# Mutating a nanobody against a YdhG-like domain-containing protein

The target was a YdhG-like domain-containing protein, or possibly one domain of it. The binding site was a mostly helical surface that mixed hydrophobic and charged side chains.

Target sequence: MGKSVHDLLYDIRQLGEMQFRIIEAVRAVTMETIAPLEEEVKYGGILFTSGVQFGGVFAYKEHVSVEFSQGAKLDDRYGLLEGTGKGRRHLKLRSLSDISAKKLAFYLPLALQAARNCA

Starting nanobody: QVQLVESGGGSAQPGGSLRLSCAVSGSNLDVLVVGWFRQAPGKQRELVARIILEGGFTNYADSVKGRFTISRDNGWNTVYLQSNSLKPEDSAVYYCNVFALNLALGTYTRYWGQGTQVTVSS

Folding the sequences together gives this model.
């Protein structure tokens, strides 16, 4: 049995209170914009699945990264996605207000659609 | 200090239309998602329509697709549900719902209106 989300969040809180608050908010926004949503702890973060795995969220020392498995294929009209590889793109979040400023709610449904198109 | 005021409910004949409105007010509020839910007597509250304000992505319950349209004004303070081709099974209390960052509290939370009754005669 793998590590629970609860256990991971405890570890993240020890890393930093802001990272903990940002990850909780990312989870809340993702649940609000994607249904159904499944979460799995893997690679030290939380992977997001809705029929297909489409992204995840990872806490680091100075930021939280939201990763989109097929981010290179989605409509990045705001140009806010980072990354240079063939598929993966991400958003770096350093505050709660970054969730809105970097358009997380806009990108999440697009990230799911892109992942479904590749499945 | 956050207030959601629904309006536009009332009675309709089958095949008729109603336009529901939700006025959202409050300082220090960054709204991300607005939705309409409904609850008929003896039933659980169900999602009717939802809009993600940035980008305008919408989702509808299967029972209302093609008949109901969610929209917003440019100011982000009023959201509408245009409810066409109404059926008796659409009768319910309709609730506006907002998911937002409260900048003063530093949290994302969900806010609910008081509800507005829609009654479609059988």
């Amino acid at each position: 049995m793998g590590k629970s989300v609860h256990d991971l969040l405890y570890d993240i809180r020890q890393l930093g209170e802001m990272q903990f608050r940002i990850i909780e908010a990312v989870r809340a926004v993702t649940m609000e914009t994607i249904a159904p949503l499944e979460e799995e702890v893997k690679y030290g973060g939380i992977l997001f699945t809705s029929g297909v795995q489409f992204g995840g969220v990872f806490a680091y020392k100075e930021h939280v990264s939201v990763e989109f498995s097929q981010g290179a294929k989605l409509d990045d009209r705001y140009g806010l996605l980072e990354g240079t590889g063939k598929g993966r793109r991400h958003l770096k979040l350093r505050s709660l207000s970054d969730i809105s400023a970097k358009k997380l709610a806009f990108y999440l449904p697009l990230a799911l659609q892109a992942a479904r198109n590749c499945a | 200090q956050v207030q959601l005021v629904e309006s536009g409910g009332g009675s309709a004949q089958p095949g008729g239309s109603l336009r529901l409105s939700c006025a959202v007010s409050g300082s220090n509020l960054d709204v991300l998602v607005v939705g309409w839910f409904r609850q008929a007597p003896g039933k659980q509250r169900e999602l009717v329509a939802r809009i993600i304000l940035e980008g305008g992505f919408t989702n509808y319950a299967d029972s209302v697709k093609g008949r109901f349209t969610i929209s917003r004004d440019n100011g982000w303070n009023t959201v509408y549900l245009q409810s066409n081709s109404l059926k008796p099974e659409d009768s319910a209390v309709y609730y506006c719902n907002v998911f937002a960052l409260n900048l003063a509290l530093g949290t994302y939370t969900r806010y609910w209106g008081q509800g507005t009754q829609v009654t479609v005669s059988s």

All structures and changes in binding described here were computed, and none was checked by experiment. Residues are numbered sequentially along each chain, without an antibody numbering scheme.

On the target, Ala25, Ala28, Val29, Ile99, Phe106 and Pro109 offered nonpolar surface, while Arg21, Glu32 and Lys103 supplied charges. Each candidate was made by mutating the current lead, the best nanobody so far, beginning with the starting design.

## Candidate 1: I52L, E54V and F99R

In the nanobody's CDR2, Ile52 rested on target Thr33, Ala105 and Pro109, while Glu54 hydrogen-bonded to target Tyr78, paired with Lys103 and touched Phe106. In CDR3, Phe99 covered target Ala28, Val29 and Glu32.

Predicted binding was far weaker, and the nanobody could not be placed reliably. Removing a salt bridge and bringing a charge to nonpolar surface may both have hurt.

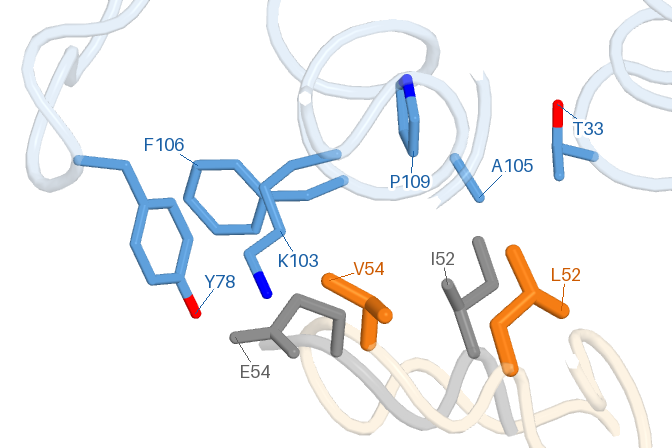
E54V and I52L near target Thr33, Tyr78 and Lys103, with old side chains gray, new ones orange and target residues blue. The close-ups each come from a single predicted structure, whose polar contacts are dashed; the text counts only contacts that most of the models share.

## Candidate 2: G55F, F99W and Y108D

Nanobody Gly55 grazed target Phe106, and Phe99 lay over the target's Val29 patch. Nanobody Tyr108 contacted target Ala25, Val29 and Ile99 and hydrogen-bonded to the Leu96 backbone.

This candidate underperformed badly in silico and had no dependable binding orientation. Aspartate probably suited the nonpolar surface poorly, though its effect was not isolated.

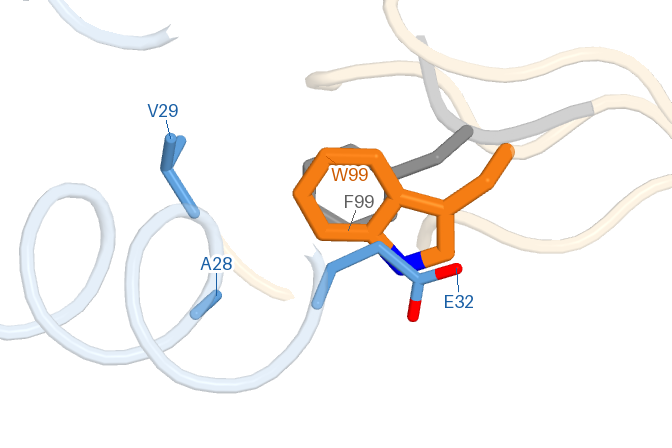
F99W beside target Ala28, Val29 and Glu32.

## Candidate 3: D30Y, G55R and F57L

Asp30 in CDR1 hydrogen-bonded to target Ser100. In CDR2, Gly55 lay near target Phe106, and Phe57 had no consistent partner.

Predicted affinity decreased sharply. The nanobody shifted, and Tyr30 leaned on target Ser100 without the hydrogen bond. Arg55 reached target Phe106 and Leu110 but also approached Arg77, suggesting repulsion between positive charges.

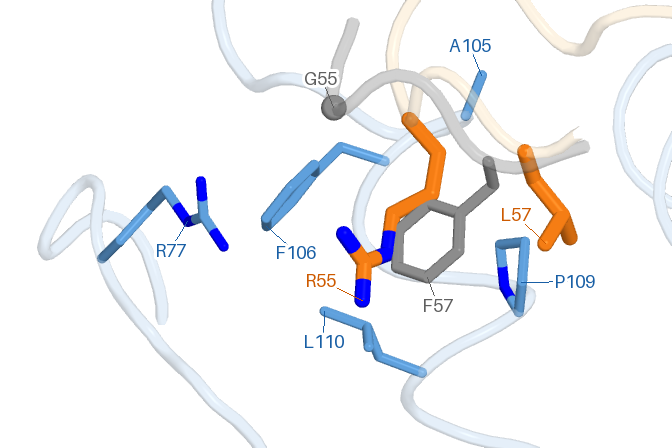
G55R and F57L with target Arg77, Phe106, Pro109 and Leu110.

## Candidate 4: I52F, L105Y and Y108V

Nanobody Ile52 contacted target Thr33, Ala105 and Pro109. In CDR3, Leu105 brushed target Arg21, and Tyr108 spanned target Ala25, Val29 and Ile99.

The result was inferior by the score. Phe52 lacked the contact with target Ala105, Tyr105 remained peripheral, and Val108 reached only target Ala25 and Ala28. Nanobody Glu54 also lost its bonds to target Tyr78 and Lys103, which may have outweighed gains elsewhere.

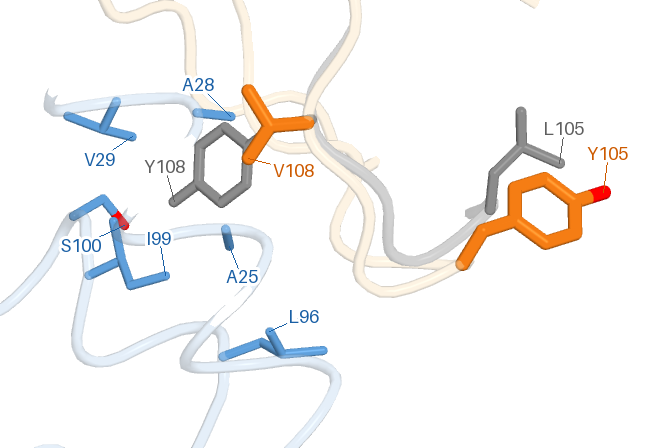
Y108V and L105Y with target Ala25, Ala28, Val29 and Ile99.

## Candidate 5: I52L, F99I and R110D

Nanobody Ile52 and Phe99 sat against target Thr33 and Val29, respectively, and Arg110 formed a salt bridge with target Glu32.

Predicted binding became much weaker, with no trustworthy model of the complex. Aspartate could have repelled target Glu32, and losing the Phe99 ring may have added to the cost.

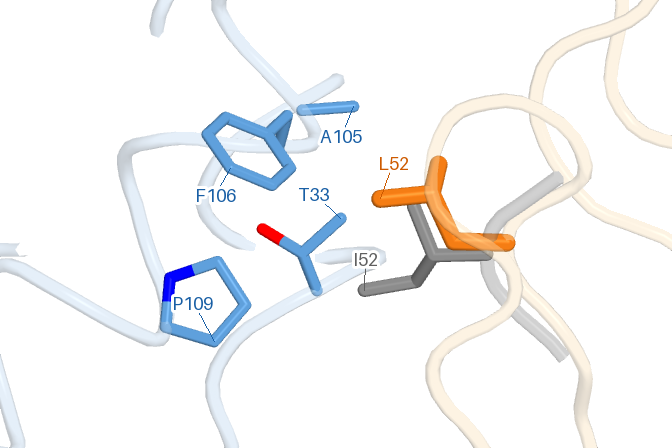
I52L, overlaid on the earlier design's pose, near target Thr33, Ala105 and Pro109.

## Candidate 6: I52L, G55Y and R110K

Before mutation, Ile52 touched target Thr33, Ala105 and Pro109, Gly55 skimmed target Phe106, and Arg110 paired with target Glu32.

Predicted affinity was essentially unchanged, so the current lead stayed. Lys110 preserved the salt bridge, and Leu52 kept all but the target Pro109 contact. Tyr55 spread over target Tyr78, Lys103, Ala105 and Phe106, but nanobody Glu54 lost its hold on Tyr78, so gains and losses may have cancelled.

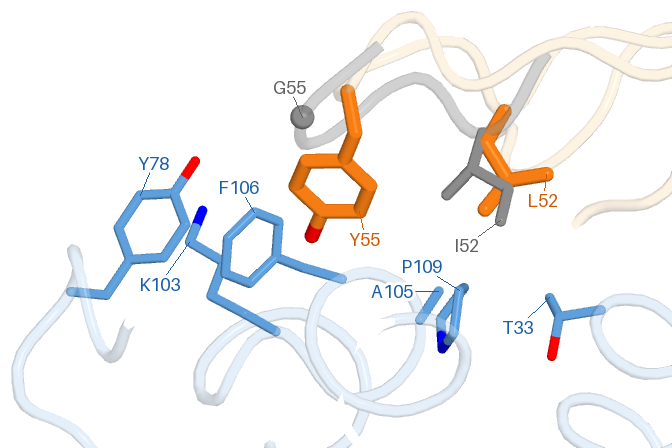
I52L and G55Y among target Thr33, Tyr78, Lys103 and Phe106.

## Candidate 7: Y108W

Nanobody Tyr108 combined a hydrogen bond to the target's Leu96 backbone with packing against Ala25, Val29 and Ile99.

This mutation alone made predicted binding far weaker. Trp108 retained only target Ala25 and Ile99. An aromatic ring was evidently not enough, and the size and shape of tyrosine probably fitted this surface better.

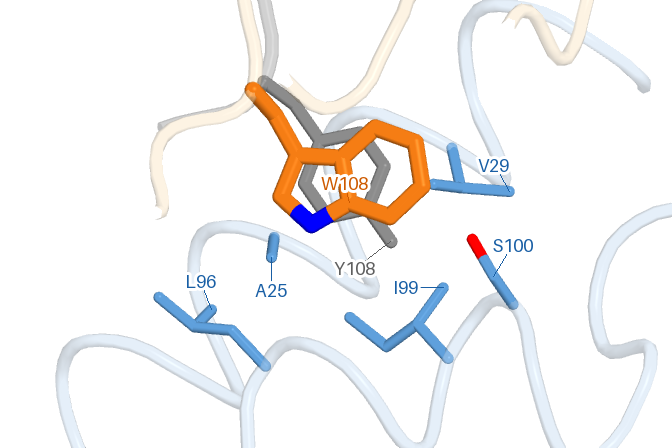
Y108W beside target Ala25, Val29, Leu96 and Ile99.

## Candidate 8: D30I, L32M and N97D

Nanobody Asp30 hydrogen-bonded to target Ser100, Leu32 met target Val29, and Asn97 lightly touched target Glu32.

The candidate performed about equally in silico and was not kept. Met32 maintained the packing, Ile30 only grazed target Ser100, and Asp97 had no lasting contact. Although nanobody Val33 and Arg50 also lost contacts, the mutated positions appeared fairly tolerant.

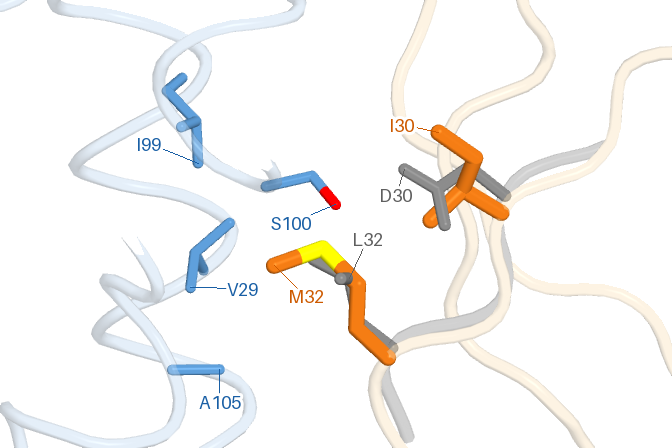
L32M and D30I near target Val29 and Ser100.

## Candidate 9: R50S, F57V and Y108W

Nanobody Arg50 hydrogen-bonded to the backbone of target Glu32 and Thr33. Phe57 had no regular contact, and Tyr108 lay against target Ala25, Val29 and Ile99.

By the score, this combination was far inferior, and its placement was uncertain. Y108W had been costly alone, and serine was probably too short to replace the bonds made by arginine.

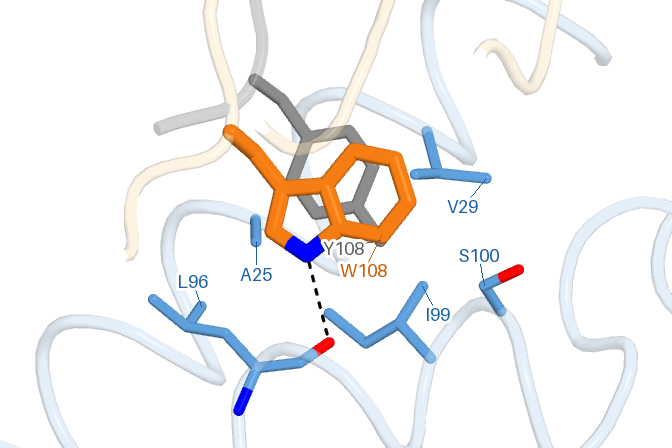
Y108W with target Ala25, Val29 and Ile99.

## Candidate 10: V33Q, F99L and L101F

Nanobody Val33 and Phe99 both pressed against target Glu32, while Leu101 just reached target Leu96 and Ser97.

A large decrease in predicted affinity followed. No reliable complex emerged, so contacts could not show which mutation was responsible.

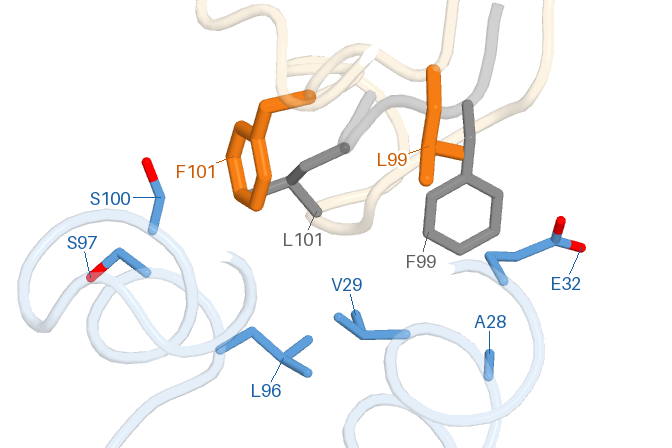
F99L and L101F near target Val29, Glu32, Leu96 and Ser97.

## Candidate 11: F99L

The ring of nanobody Phe99 lay across Ala28, Val29 and Glu32 on a target helix.

With leucine there, predicted binding was far weaker and the nanobody found no well-defined position. Leucine is also hydrophobic, so the broad, flat shape of phenylalanine likely mattered.

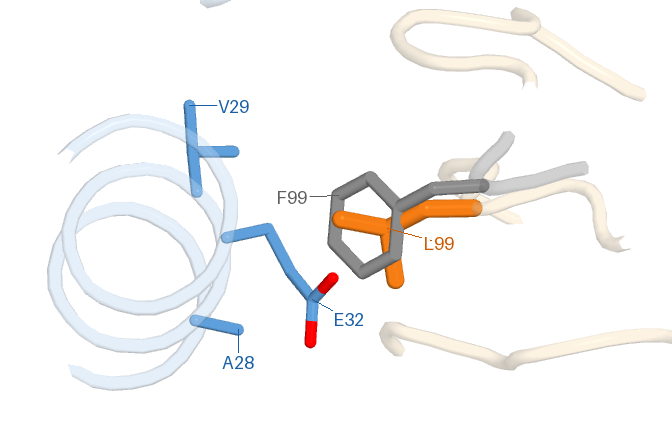
F99L against target Ala28, Val29 and Glu32.

## Candidate 12: I52V, G55Y and F99W

Nanobody Ile52 bridged target Thr33, Ala105 and Pro109, Gly55 bordered target Phe106, and Phe99 occupied the helical patch around target Val29.

The candidate greatly underperformed in silico. Trp99 kept the same partners, but Val52 reached only target Thr33. Despite new packing by Tyr55, hydrogen bonds to target Thr33 and Tyr78 disappeared. The larger ring or the CDR2 changes may have disturbed the fit.

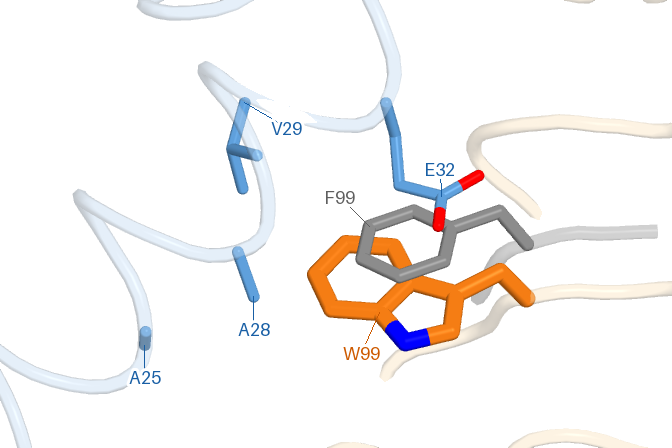
F99W with target Ala25, Ala28, Val29 and Glu32.

## Candidate 13: L29P

Leu29 in CDR1 made no persistent contact with the target.

Predicted affinity increased, and this candidate became the current lead. Pro29 only brushed target Ser100, but CDR3 contacts changed: Leu101 gained target Ile99, and Leu103 gained target Leu96 and Ser97. Proline restricts the backbone and may have favored a better seating of the loops.

Nanobody Tyr108 meanwhile gave up target Val29, Ile99 and the Leu96 hydrogen bond, so those contacts were apparently dispensable.

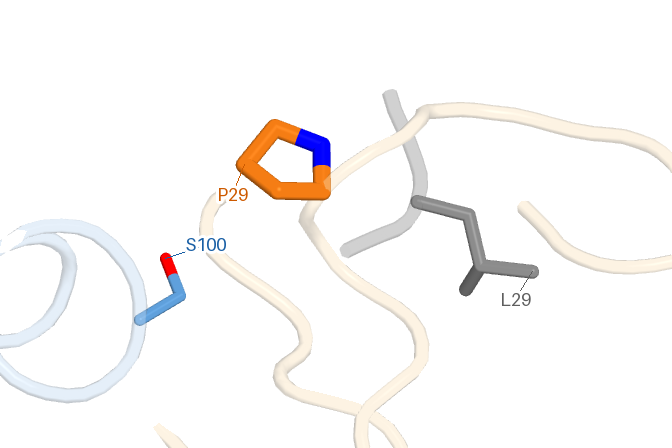
L29P near target Ser100, with the old nanobody overlaid on the new pose.

## Candidate 14: I52F, E54W and G106D

In the Pro29 lead, Ile52 still rested on target Thr33, Ala105 and Pro109, and Glu54 bonded to target Tyr78 and Lys103. Nanobody Gly106 scarcely met target Arg21 and Leu96.

Predicted binding was much weaker, with no credible arrangement of the complex. The bulky rings may have crowded CDR2, and tryptophan could not replace the salt bridge.

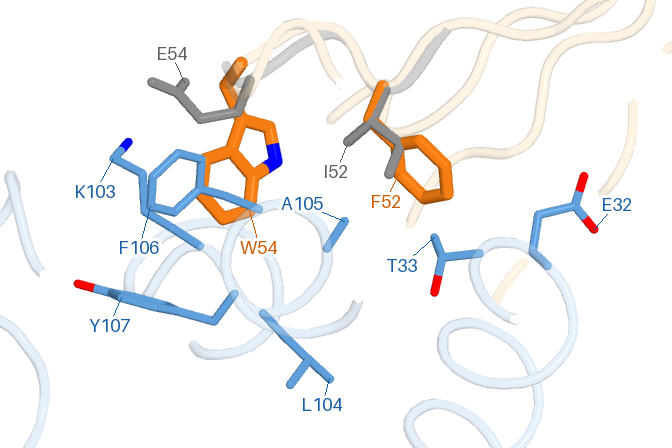
E54W and I52F, overlaid on the earlier design's pose, near target Thr33, Lys103 and Phe106.

## Candidate 15: D30N, R50K and G106E

Nanobody Asp30 now lacked a stable partner, Arg50 touched target Thr33 and hydrogen-bonded to its backbone, and Gly106 lay at the edge of target Arg21.

This candidate outperformed the current lead in silico and replaced it. Asn30 hydrogen-bonded to target Ser100, Lys50 engaged both the backbone and the carboxylate of target Glu32, and Glu106 formed a salt bridge with target Arg21. Better charge pairing plausibly helped, although no mutation could be credited individually.

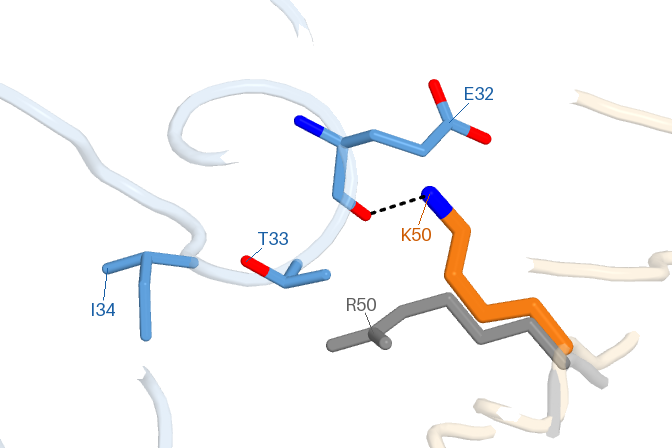
R50K beside target Glu32, Thr33 and Ile34.

## Candidate 16: G55S

Nanobody Gly55 still made only glancing contact with target Phe106.

Serine was inferior by the score, even though it packed against that ring. The contacts did not explain the loss, but the loop may have preferred a backbone shape more accessible to glycine.

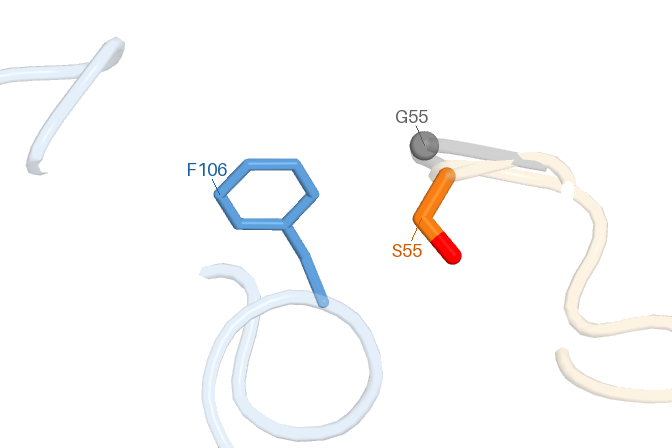
G55S next to target Phe106.

## Candidate 17: V33E, F57I and Y108W

In the current lead, Val33 touched target Glu32, Phe57 had settled onto target Phe106, Pro109 and Leu110, and Tyr108 lay on target Ala25 and Ala28.

Predicted affinity decreased steeply, and the binding geometry was unresolved. Glu33 may have repelled target Glu32, compounding the loss of a ring and a tryptophan that had already proved costly.

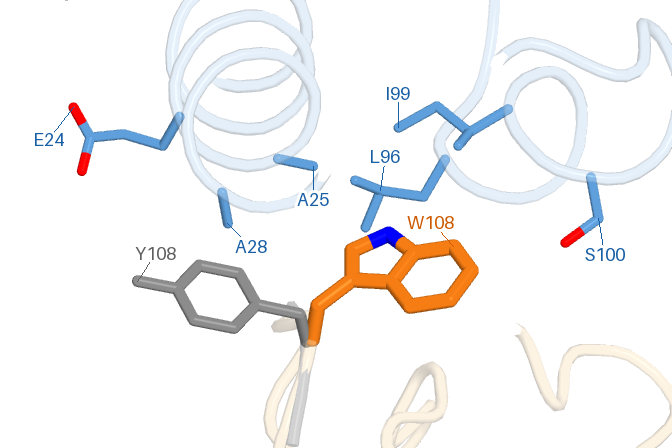
Y108W near target Glu24, Ala25, Ala28 and Ile99.

## Candidate 18: N30F, F57Y and L101R

Nanobody Asn30 hydrogen-bonded to target Ser100, Phe57 covered target Phe106, Pro109 and Leu110, and Leu101 contacted target Ile99.

These mutations left predicted binding far weaker. Phe30 could not keep the hydrogen bond, and Tyr57 retained only target Pro109. Arg101 engaged target Leu96 and Ser97, which nanobody Leu103 lost. Disrupted hydrophobic packing was a likely contributor.

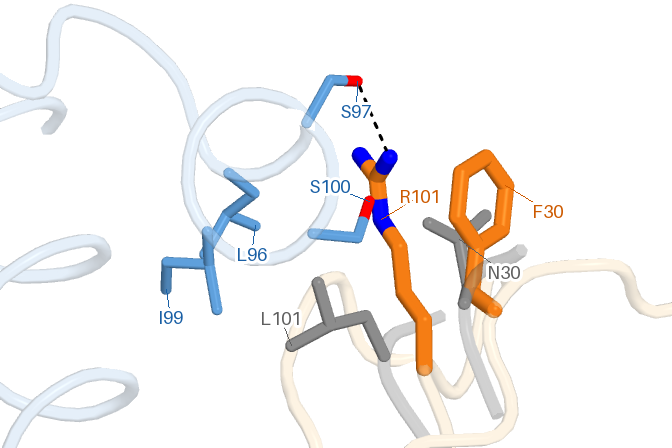
L101R and N30F with target Leu96, Ser97, Ile99 and Ser100.

## The final design

Candidate 15 was the best overall. It carried L29P, D30N, R50K and G106E, and its predicted binding was far stronger than that of the starting nanobody, with a confidently modelled interface.

Final sequence: QVQLVESGGGSAQPGGSLRLSCAVSGSNPNVLVVGWFRQAPGKQRELVAKIILEGGFTNYADSVKGRFTISRDNGWNTVYLQSNSLKPEDSAVYYCNVFALNLALETYTRYWGQGTQVTVSS

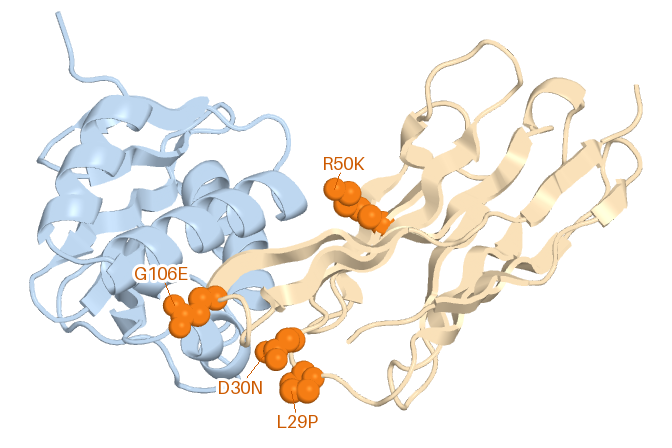
The final complex, with the target pale blue, the nanobody pale orange and side chains that differ from the start as orange spheres.

## What this target wants from a binder

The predictions favored an aromatic center in CDR3, with Phe99 on target Ala28, Val29 and Glu32, and Tyr108 on target Ala25 and Ala28. Nanobody Ile52, Phe57, Leu101 and Leu103 extended the hydrophobic contact, and Pro29 seemed to help indirectly.

Around that center, the models favored complementary charges: Lys50 and Arg110 for target Glu32, Glu54 for target Lys103, and Glu106 for target Arg21. Nanobody Asn30 added a hydrogen bond to target Ser100.

The clearest mutations to avoid were F99L and Y108W, followed by G55S, as each reduced predicted affinity on its own. Combined mutations also suggested, less firmly, keeping acidic side chains away from target Glu32 and basic ones away from target Arg77.